Biochemist: This site on Cmr5, a type III-B CRISPR-associated protein from Dethiosulfovibrio, mixes hydrophobic side chains with acids and bases. How does an antibody cover the former without stranding the latter?

The target is: MTVTREQCFAQRAFKAVSDRIDGFGGSDRDKKLKEYKSFVRSFPALIQSCGLAQALAFAISKNHGDVVEDLMATLDHQGNSQDFQESVRTCQLRDYMRKSREAMDAAGWVKRYADGLIEDKE

The starting Fv is: VH: EVQLVESGGGLVQPGGSLRLSCAASGYILSKYETHWVRQAPGKGLEWIGGIVLKFEIKIFSPKFKGRFTISADTSKNTAYLQMNSLRAEDTAVYYCARKDLQELSVYWGQGTLVTVSS VL: DIQMTQSPSSLSASVGDRVTITCRASSSHYRNYFHWYQQKPGKAPKLLIYSDSYLQSGVPSRFSGSRSGTDFTLTISSLQPEDFATYYCQQLASPYTFGQGTKVEIK

A model of the two together, with the target as the first chain:
Amino acid sequence: MTVTREQCFAQRAFKAVSDRIDGFGGSDRDKKLKEYKSFVRSFPALIQSCGLAQALAFAISKNHGDVVEDLMATLDHQGNSQDFQESVRTCQLRDYMRKSREAMDAAGWVKRYADGLIEDKE
Amino acid sequence: EVQLVESGGGLVQPGGSLRLSCAASGYILSKYETHWVRQAPGKGLEWIGGIVLKFEIKIFSPKFKGRFTISADTSKNTAYLQMNSLRAEDTAVYYCARKDLQELSVYWGQGTLVTVSS
Amino acid sequence: DIQMTQSPSSLSASVGDRVTITCRASSSHYRNYFHWYQQKPGKAPKLLIYSDSYLQSGVPSRFSGSRSGTDFTLTISSLQPEDFATYYCQQLASPYTFGQGTKVEIK
Repeated sequence: MTVTREQCFAQRAFKAVSDRIDGFGGSDRDKKLKEYKSFVRSFPALIQSCGLAQALAFAISKNHGDVVEDLMATLDHQGNSQDFQESVRTCQLRDYMRKSREAMDAAGWVKRYADGLIEDKE
Repeated sequence: EVQLVESGGGLVQPGGSLRLSCAASGYILSKYETHWVRQAPGKGLEWIGGIVLKFEIKIFSPKFKGRFTISADTSKNTAYLQMNSLRAEDTAVYYCARKDLQELSVYWGQGTLVTVSS
Repeated sequence: DIQMTQSPSSLSASVGDRVTITCRASSSHYRNYFHWYQQKPGKAPKLLIYSDSYLQSGVPSRFSGSRSGTDFTLTISSLQPEDFATYYCQQLASPYTFGQGTKVEIK
């Protein structure tokens, strides 16, 4: 049975975001949820405007390695964040453009589930 | 006040089918995850599956996929567990639970007993 | 799938004792966060500890959770009469699974 790429992204993004939300805890949980949702909401547009390599570096610099990990889970990328970032920095232009388009689509699904699963408190 | 009430349990013969209901009150069912968990007499908790109505997503323990299905009727604010091809080892108290991802709270019903016996 | 091994299956202890219960994950592919539940006879489970180590609202501070590698530990520092119950761990990564439980009984 064959599923579409969009169905695969949807299934993997739902799992990644659900597992992320389950993992936030402590007295700052609401703040962590809000910060995650806020960054995830802007991330697809960041990829589109700055390119994937810069978007990944920016995410790490803002302590959003969690968003990078959830993107990787949605893409079903094998390996760690460092390997993913290196593959993006070193691939040929054709592959970079394809990876950027796929990442933007996958980030869109992460955004959709974060919007739906995390309530705004005001 | 948040309440979940399971119903539809009872005695059923092996090979039979049964549908359990989880009537929710005090909240809108479609805003939360609804999960089914069972507990055989004297045994531990076993997660069956859940439904996230907002996204029309169902997740299942691999053990139950194919024999059990989860559905809901938003107009009745009720979730359902359909159990088919029942066996003696399916004898258990069946709970529904509301999982709130925002607060990491879990509200449980009181459970309904299903007995599968000749 | 991640298998959960909870130990011990049962224990006998006296009021005031320190009690330790362990869950071990078979592997850590996911973010391996765990809940801990308390269940008394005839009652639904009650969430005690979420995300490895955080106390749920209203849970006494004698309960604590910790993690070391693949071992997740629930500790009751000074057992009280109301703590005699069965305790379950649950992994947070879907599919969600429970440990087999630990029954804490009066010695």

Structural biologist: Both the structures and the effects of mutations are computed predictions, not measurements. Numbering is sequential along each chain. Antibody residues are marked heavy or light; all others are the target's.

Biochemist: What does heavy Ile57Val do in CDR-H2?

Structural biologist: Predicted affinity rises, and this variant becomes the template for further mutations. Valine keeps isoleucine's contacts with Phe14 and Tyr113. Nearby, heavy Phe55 now reaches Phe14 and heavy Ile59 meets Lys15, so trimming the side chain may let the loop settle.

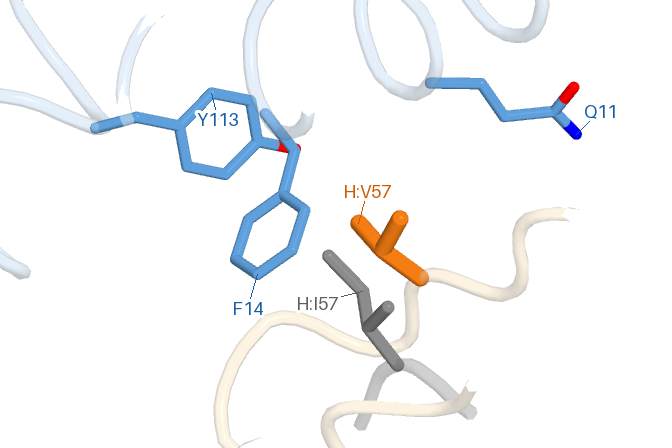
Heavy Ile57Val is shown with the old side chain gray, the new one orange, and target Gln11, Phe14 and Tyr113 blue. In every panel, a dashed line is a polar contact in that particular model; a bond that most other predictions lack is treated as absent in the text.

Biochemist: And light Tyr33Thr, in CDR-L1?

Structural biologist: Predicted binding is reduced. Tyrosine hydrogen-bonds to Arg20 and lies against Gly23, whereas threonine only grazes Gly23. It is probably too short to cover the backbone that glycine leaves exposed.

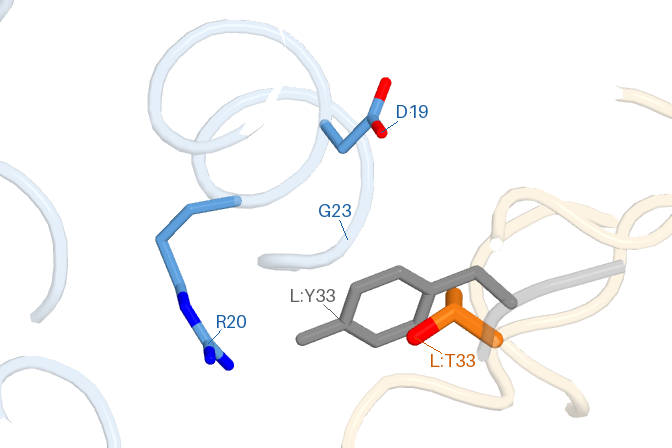
Light Tyr33Thr is shown beside target Asp19, Arg20 and Gly23.

Biochemist: What about heavy Phe55Arg/Gln102Leu, in CDR-H2 and CDR-H3?

Structural biologist: The modelled interface deteriorates sharply. The phenylalanine rests on Phe14, Tyr113, Gly116 and Leu117, while the glutamine hydrogen-bonds to Leu117's backbone. With both replaced, the antibody cannot be placed reliably, so the new contacts are unknown.

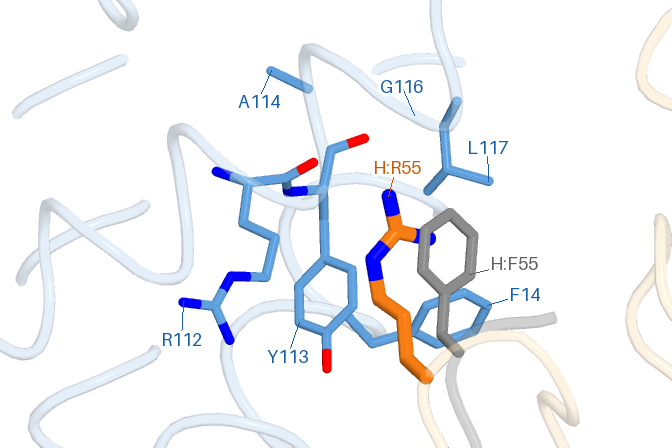
Heavy Phe55Arg is superimposed on the template's pose near target Phe14, Tyr113 and Leu117.

Biochemist: And heavy Phe55Glu alone?

Structural biologist: Predicted affinity falls steeply, again without a dependable binding orientation. The largely hydrophobic patch beneath the ring probably offers little to repay a charge of either sign for shedding its water.

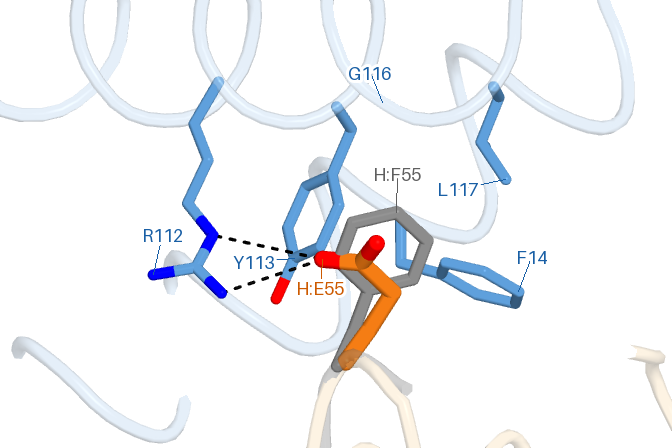
Heavy Phe55Glu appears with target Phe14, Tyr113 and Leu117.

Biochemist: What happens with heavy Glu33Tyr/light Tyr33Phe?

Structural biologist: The modelled interaction gets much stronger, making this the template. In CDR-H1, tyrosine keeps glutamate's contact with Phe14 but loses its hydrogen bond to Ser18. Light Phe33 gives up the Arg20 hydrogen bond and spreads across Asp19, Arg20 and Gly23, while light His35 gains a hydrogen bond to Asp22. Aromatic coverage may outweigh the lost bonds, though neither mutation can be credited alone.

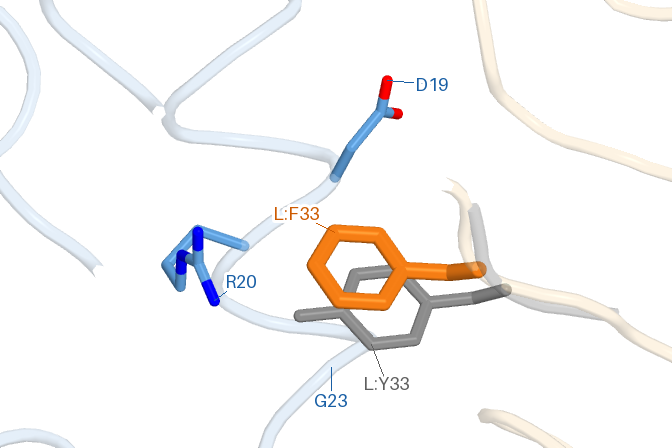
Light Tyr33Phe is drawn with target Asp19, Arg20 and Gly23.

Biochemist: How does heavy Val52Phe/Leu101His fare?

Structural biologist: The predicted effect is positive, and both join the template. In CDR-H2, phenylalanine touches Leu117 as well as valine's partner, Phe14. In CDR-H3, histidine retains leucine's Leu117 contact, meets Ile21, and hydrogen-bonds to Ser18 and the Arg29 backbone. A polar ring plausibly suits this mixed surface, but the contributions are not separated.

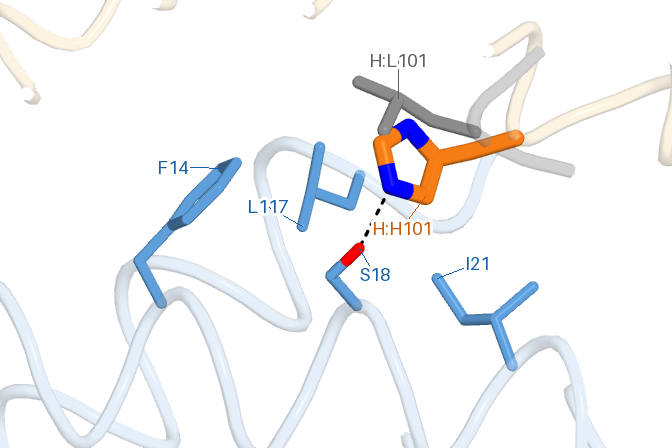
Heavy Leu101His is shown among target Phe14, Ser18, Ile21 and Leu117.

Biochemist: And light Ser51Thr/Tyr96Asn, in CDR-L2 and CDR-L3?

Structural biologist: Predicted affinity falls. Threonine keeps serine's Gly23 contact and adds a hydrogen bond to Asp22's backbone. Asparagine hydrogen-bonds to Lys15, but forfeits tyrosine's packing against Lys15 and Asp19 and its bond to Asp19. Those losses may dominate.

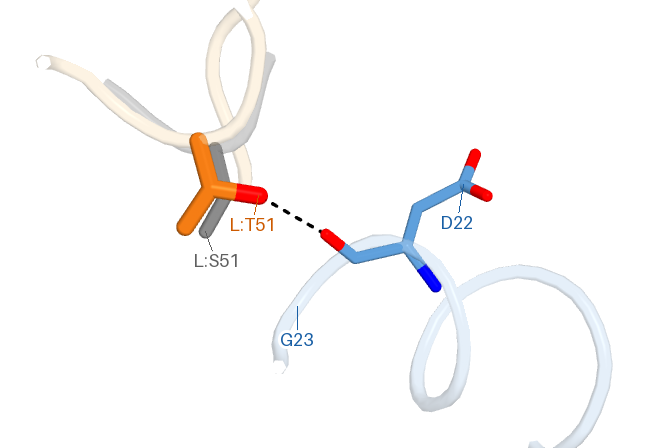
Light Ser51Thr appears beside target Asp22 and Gly23.

Biochemist: What does light Ser94Leu do in CDR-L3?

Structural biologist: Predicted binding is greatly reduced. Serine only brushes Lys15, whereas leucine presses against Phe14 and Lys15. Meanwhile heavy His101 and heavy Leu104 lose Ile21, and light Tyr30 loses Met72. The extra bulk may shift the whole antibody.

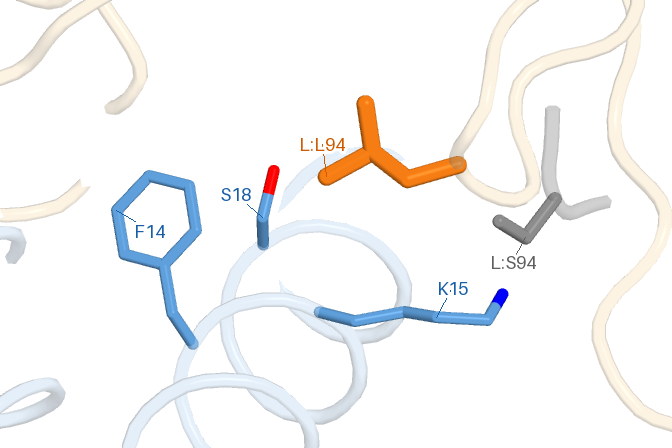
Light Ser94Leu is shown near target Phe14, Lys15 and Ser18, with the template superimposed on the new pose.

Biochemist: What about heavy Lys99Gln/light Asp52Val?

Structural biologist: The modelled interaction gets much weaker. The CDR-H3 lysine's salt bridge to Asp22 becomes a hydrogen bond from neutral glutamine. Light position 52 makes no consistent target contact either way, so the lost charge pair is the likelier cause, although valine could act indirectly.

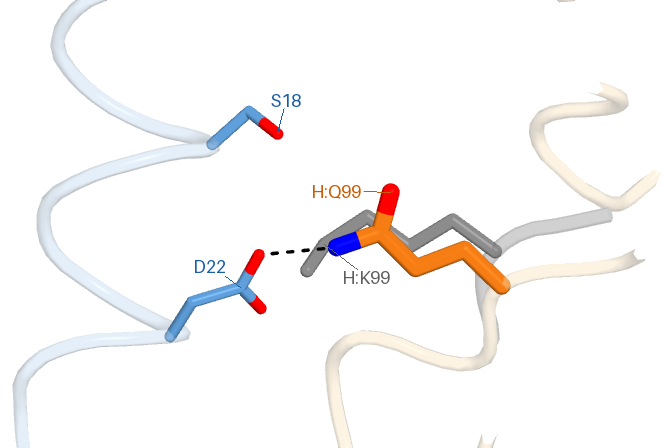
Heavy Lys99Gln is drawn with target Ser18 and Asp22.

Biochemist: And heavy Ile59Asn/light Tyr30Gly?

Structural biologist: The predicted effect is strongly negative. Isoleucine lies against Gln11 and Lys15, while asparagine scarcely reaches Phe14. The CDR-L1 tyrosine covers Glu69, Met72 and Asn80 and hydrogen-bonds to Ala73's backbone; glycine keeps none of this. Either loss could loosen the complex.

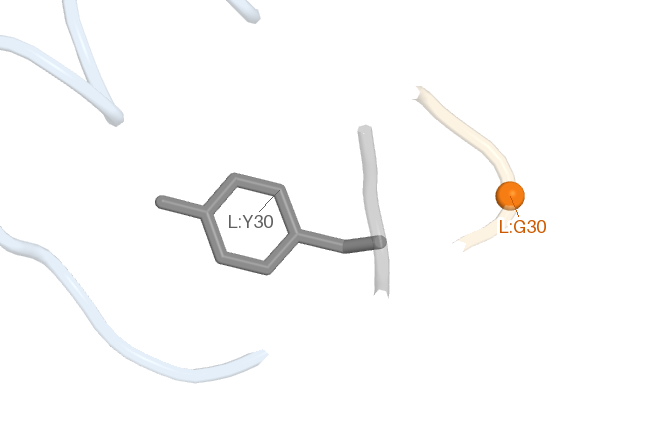
Light Tyr30Gly is shown with the template superimposed on the new pose and no target residue near enough to draw.

Biochemist: What of the neighbouring mutation, light Arg31Phe?

Structural biologist: The modelled interface deteriorates. Arginine forms a salt bridge with Asp70 and a hydrogen bond to Ala16's backbone; phenylalanine simply rests against Ala16, Asp19 and Arg20. Those polar bonds seem worth the cost of a positive charge near Arg20.

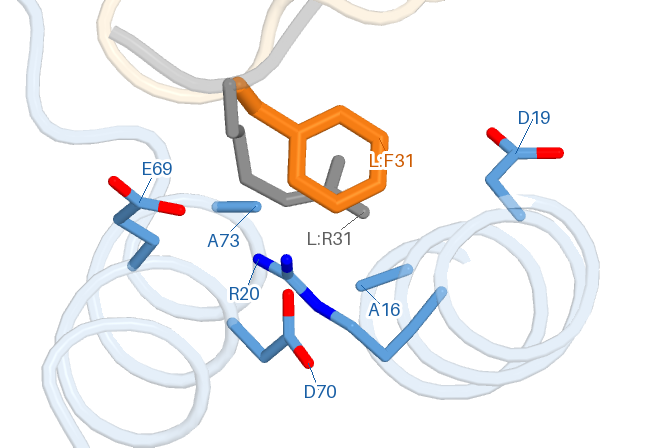
Light Arg31Phe appears among target Ala16, Asp19, Arg20 and Asp70.

Biochemist: How about heavy Leu104Val/light Pro95Gly?

Structural biologist: Predicted binding is essentially unchanged, so the template stays. In CDR-H3, valine keeps leucine's contacts with Asp22 and Arg29 but misses Ile21, apparently at little cost. Glycine just skims Lys15, where proline has no lasting contact.

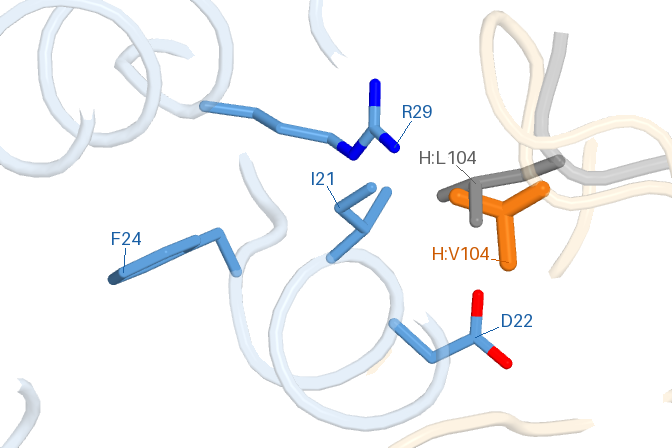
Heavy Leu104Val is shown with target Ile21, Asp22 and Arg29.

Biochemist: And heavy Phe52Pro/light Tyr96His?

Structural biologist: Predicted affinity falls a long way. Proline keeps Phe14 but loses Leu117; histidine keeps Lys15 and the Asp19 hydrogen bond but no longer packs against Asp19. Light His35 also loses its bond to Asp22. Proline may distort CDR-H2, or the smaller histidine ring may cover too little.

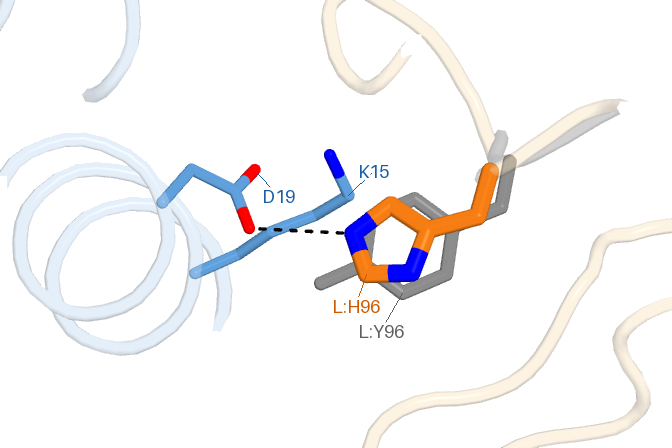
Light Tyr96His is drawn beside target Lys15 and Asp19.

Biochemist: What does heavy Leu104Phe/light Tyr96Pro give?

Structural biologist: The modelled interaction gets weaker. Phenylalanine touches Asp22 but loses leucine's contacts with Ile21 and Arg29, perhaps because its rigid ring fits poorly. Proline retains Lys15 but abandons Asp19, which could matter as much.

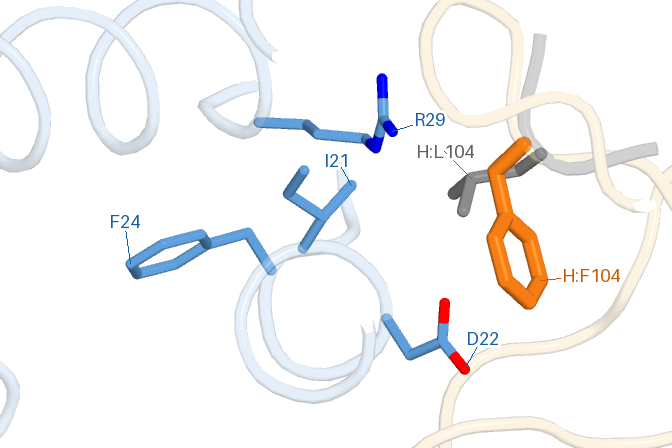
Heavy Leu104Phe appears with target Ile21, Asp22 and Arg29.

Biochemist: And heavy Phe52His/Leu104Val?

Structural biologist: The predicted effect is about neutral, and neither is kept. Histidine holds Phe14 without Leu117, and valine again loses only Ile21. Both lost contacts look dispensable, perhaps helped by heavy Phe55 regaining Phe14.

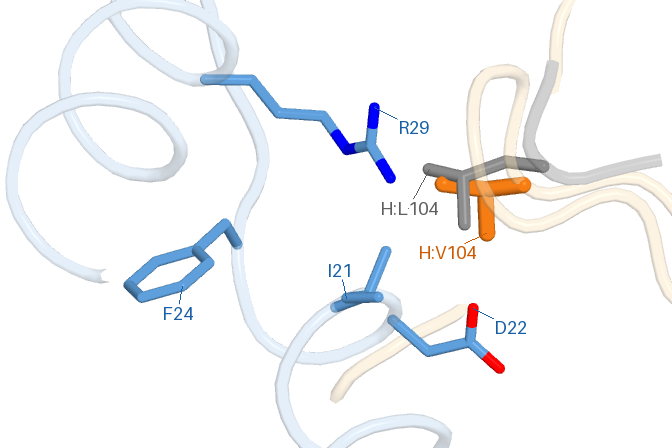
Heavy Leu104Val is shown near target Ile21, Asp22, Phe24 and Arg29.

Biochemist: Which design is best overall?

Structural biologist: The one carrying heavy Glu33Tyr/Val52Phe/Ile57Val/Leu101His and light Tyr33Phe. Its predicted binding is greatly improved over the start, and its interface is confidently modelled.

Its sequence is: VH: EVQLVESGGGLVQPGGSLRLSCAASGYILSKYYTHWVRQAPGKGLEWIGGIFLKFEVKIFSPKFKGRFTISADTSKNTAYLQMNSLRAEDTAVYYCARKDHQELSVYWGQGTLVTVSS VL: DIQMTQSPSSLSASVGDRVTITCRASSSHYRNFFHWYQQKPGKAPKLLIYSDSYLQSGVPSRFSGSRSGTDFTLTISSLQPEDFATYYCQQLASPYTFGQGTKVEIK

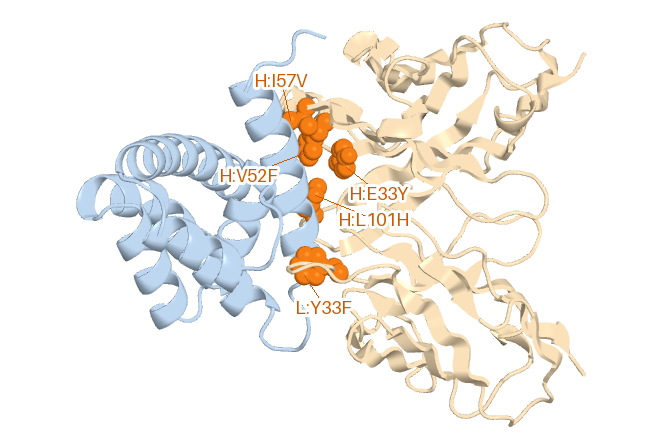
The final complex shows the target pale blue, the antibody pale orange and the mutated side chains as orange spheres.

Biochemist: So what does this target want from a binder?

Structural biologist: The predictions favor hydrophobic cover over Phe14, Tyr113 and Leu117: phenylalanine at heavy 55, compact valine at heavy 57 and, judging from paired mutations, rings at heavy 33 and 52. They also favor an aromatic at light 33 over Gly23, and positive partners for the acids, light Arg31 for Asp70 and probably heavy Lys99 for Asp22. Paired mutations likewise support heavy His101, heavy Ile59 and tyrosines at light 30 and 96, while heavy 104 accepts leucine or valine. The predictions argue against charge at heavy 55, bulk at light 94 and, less certainly, proline at heavy 52 or phenylalanine at heavy 104.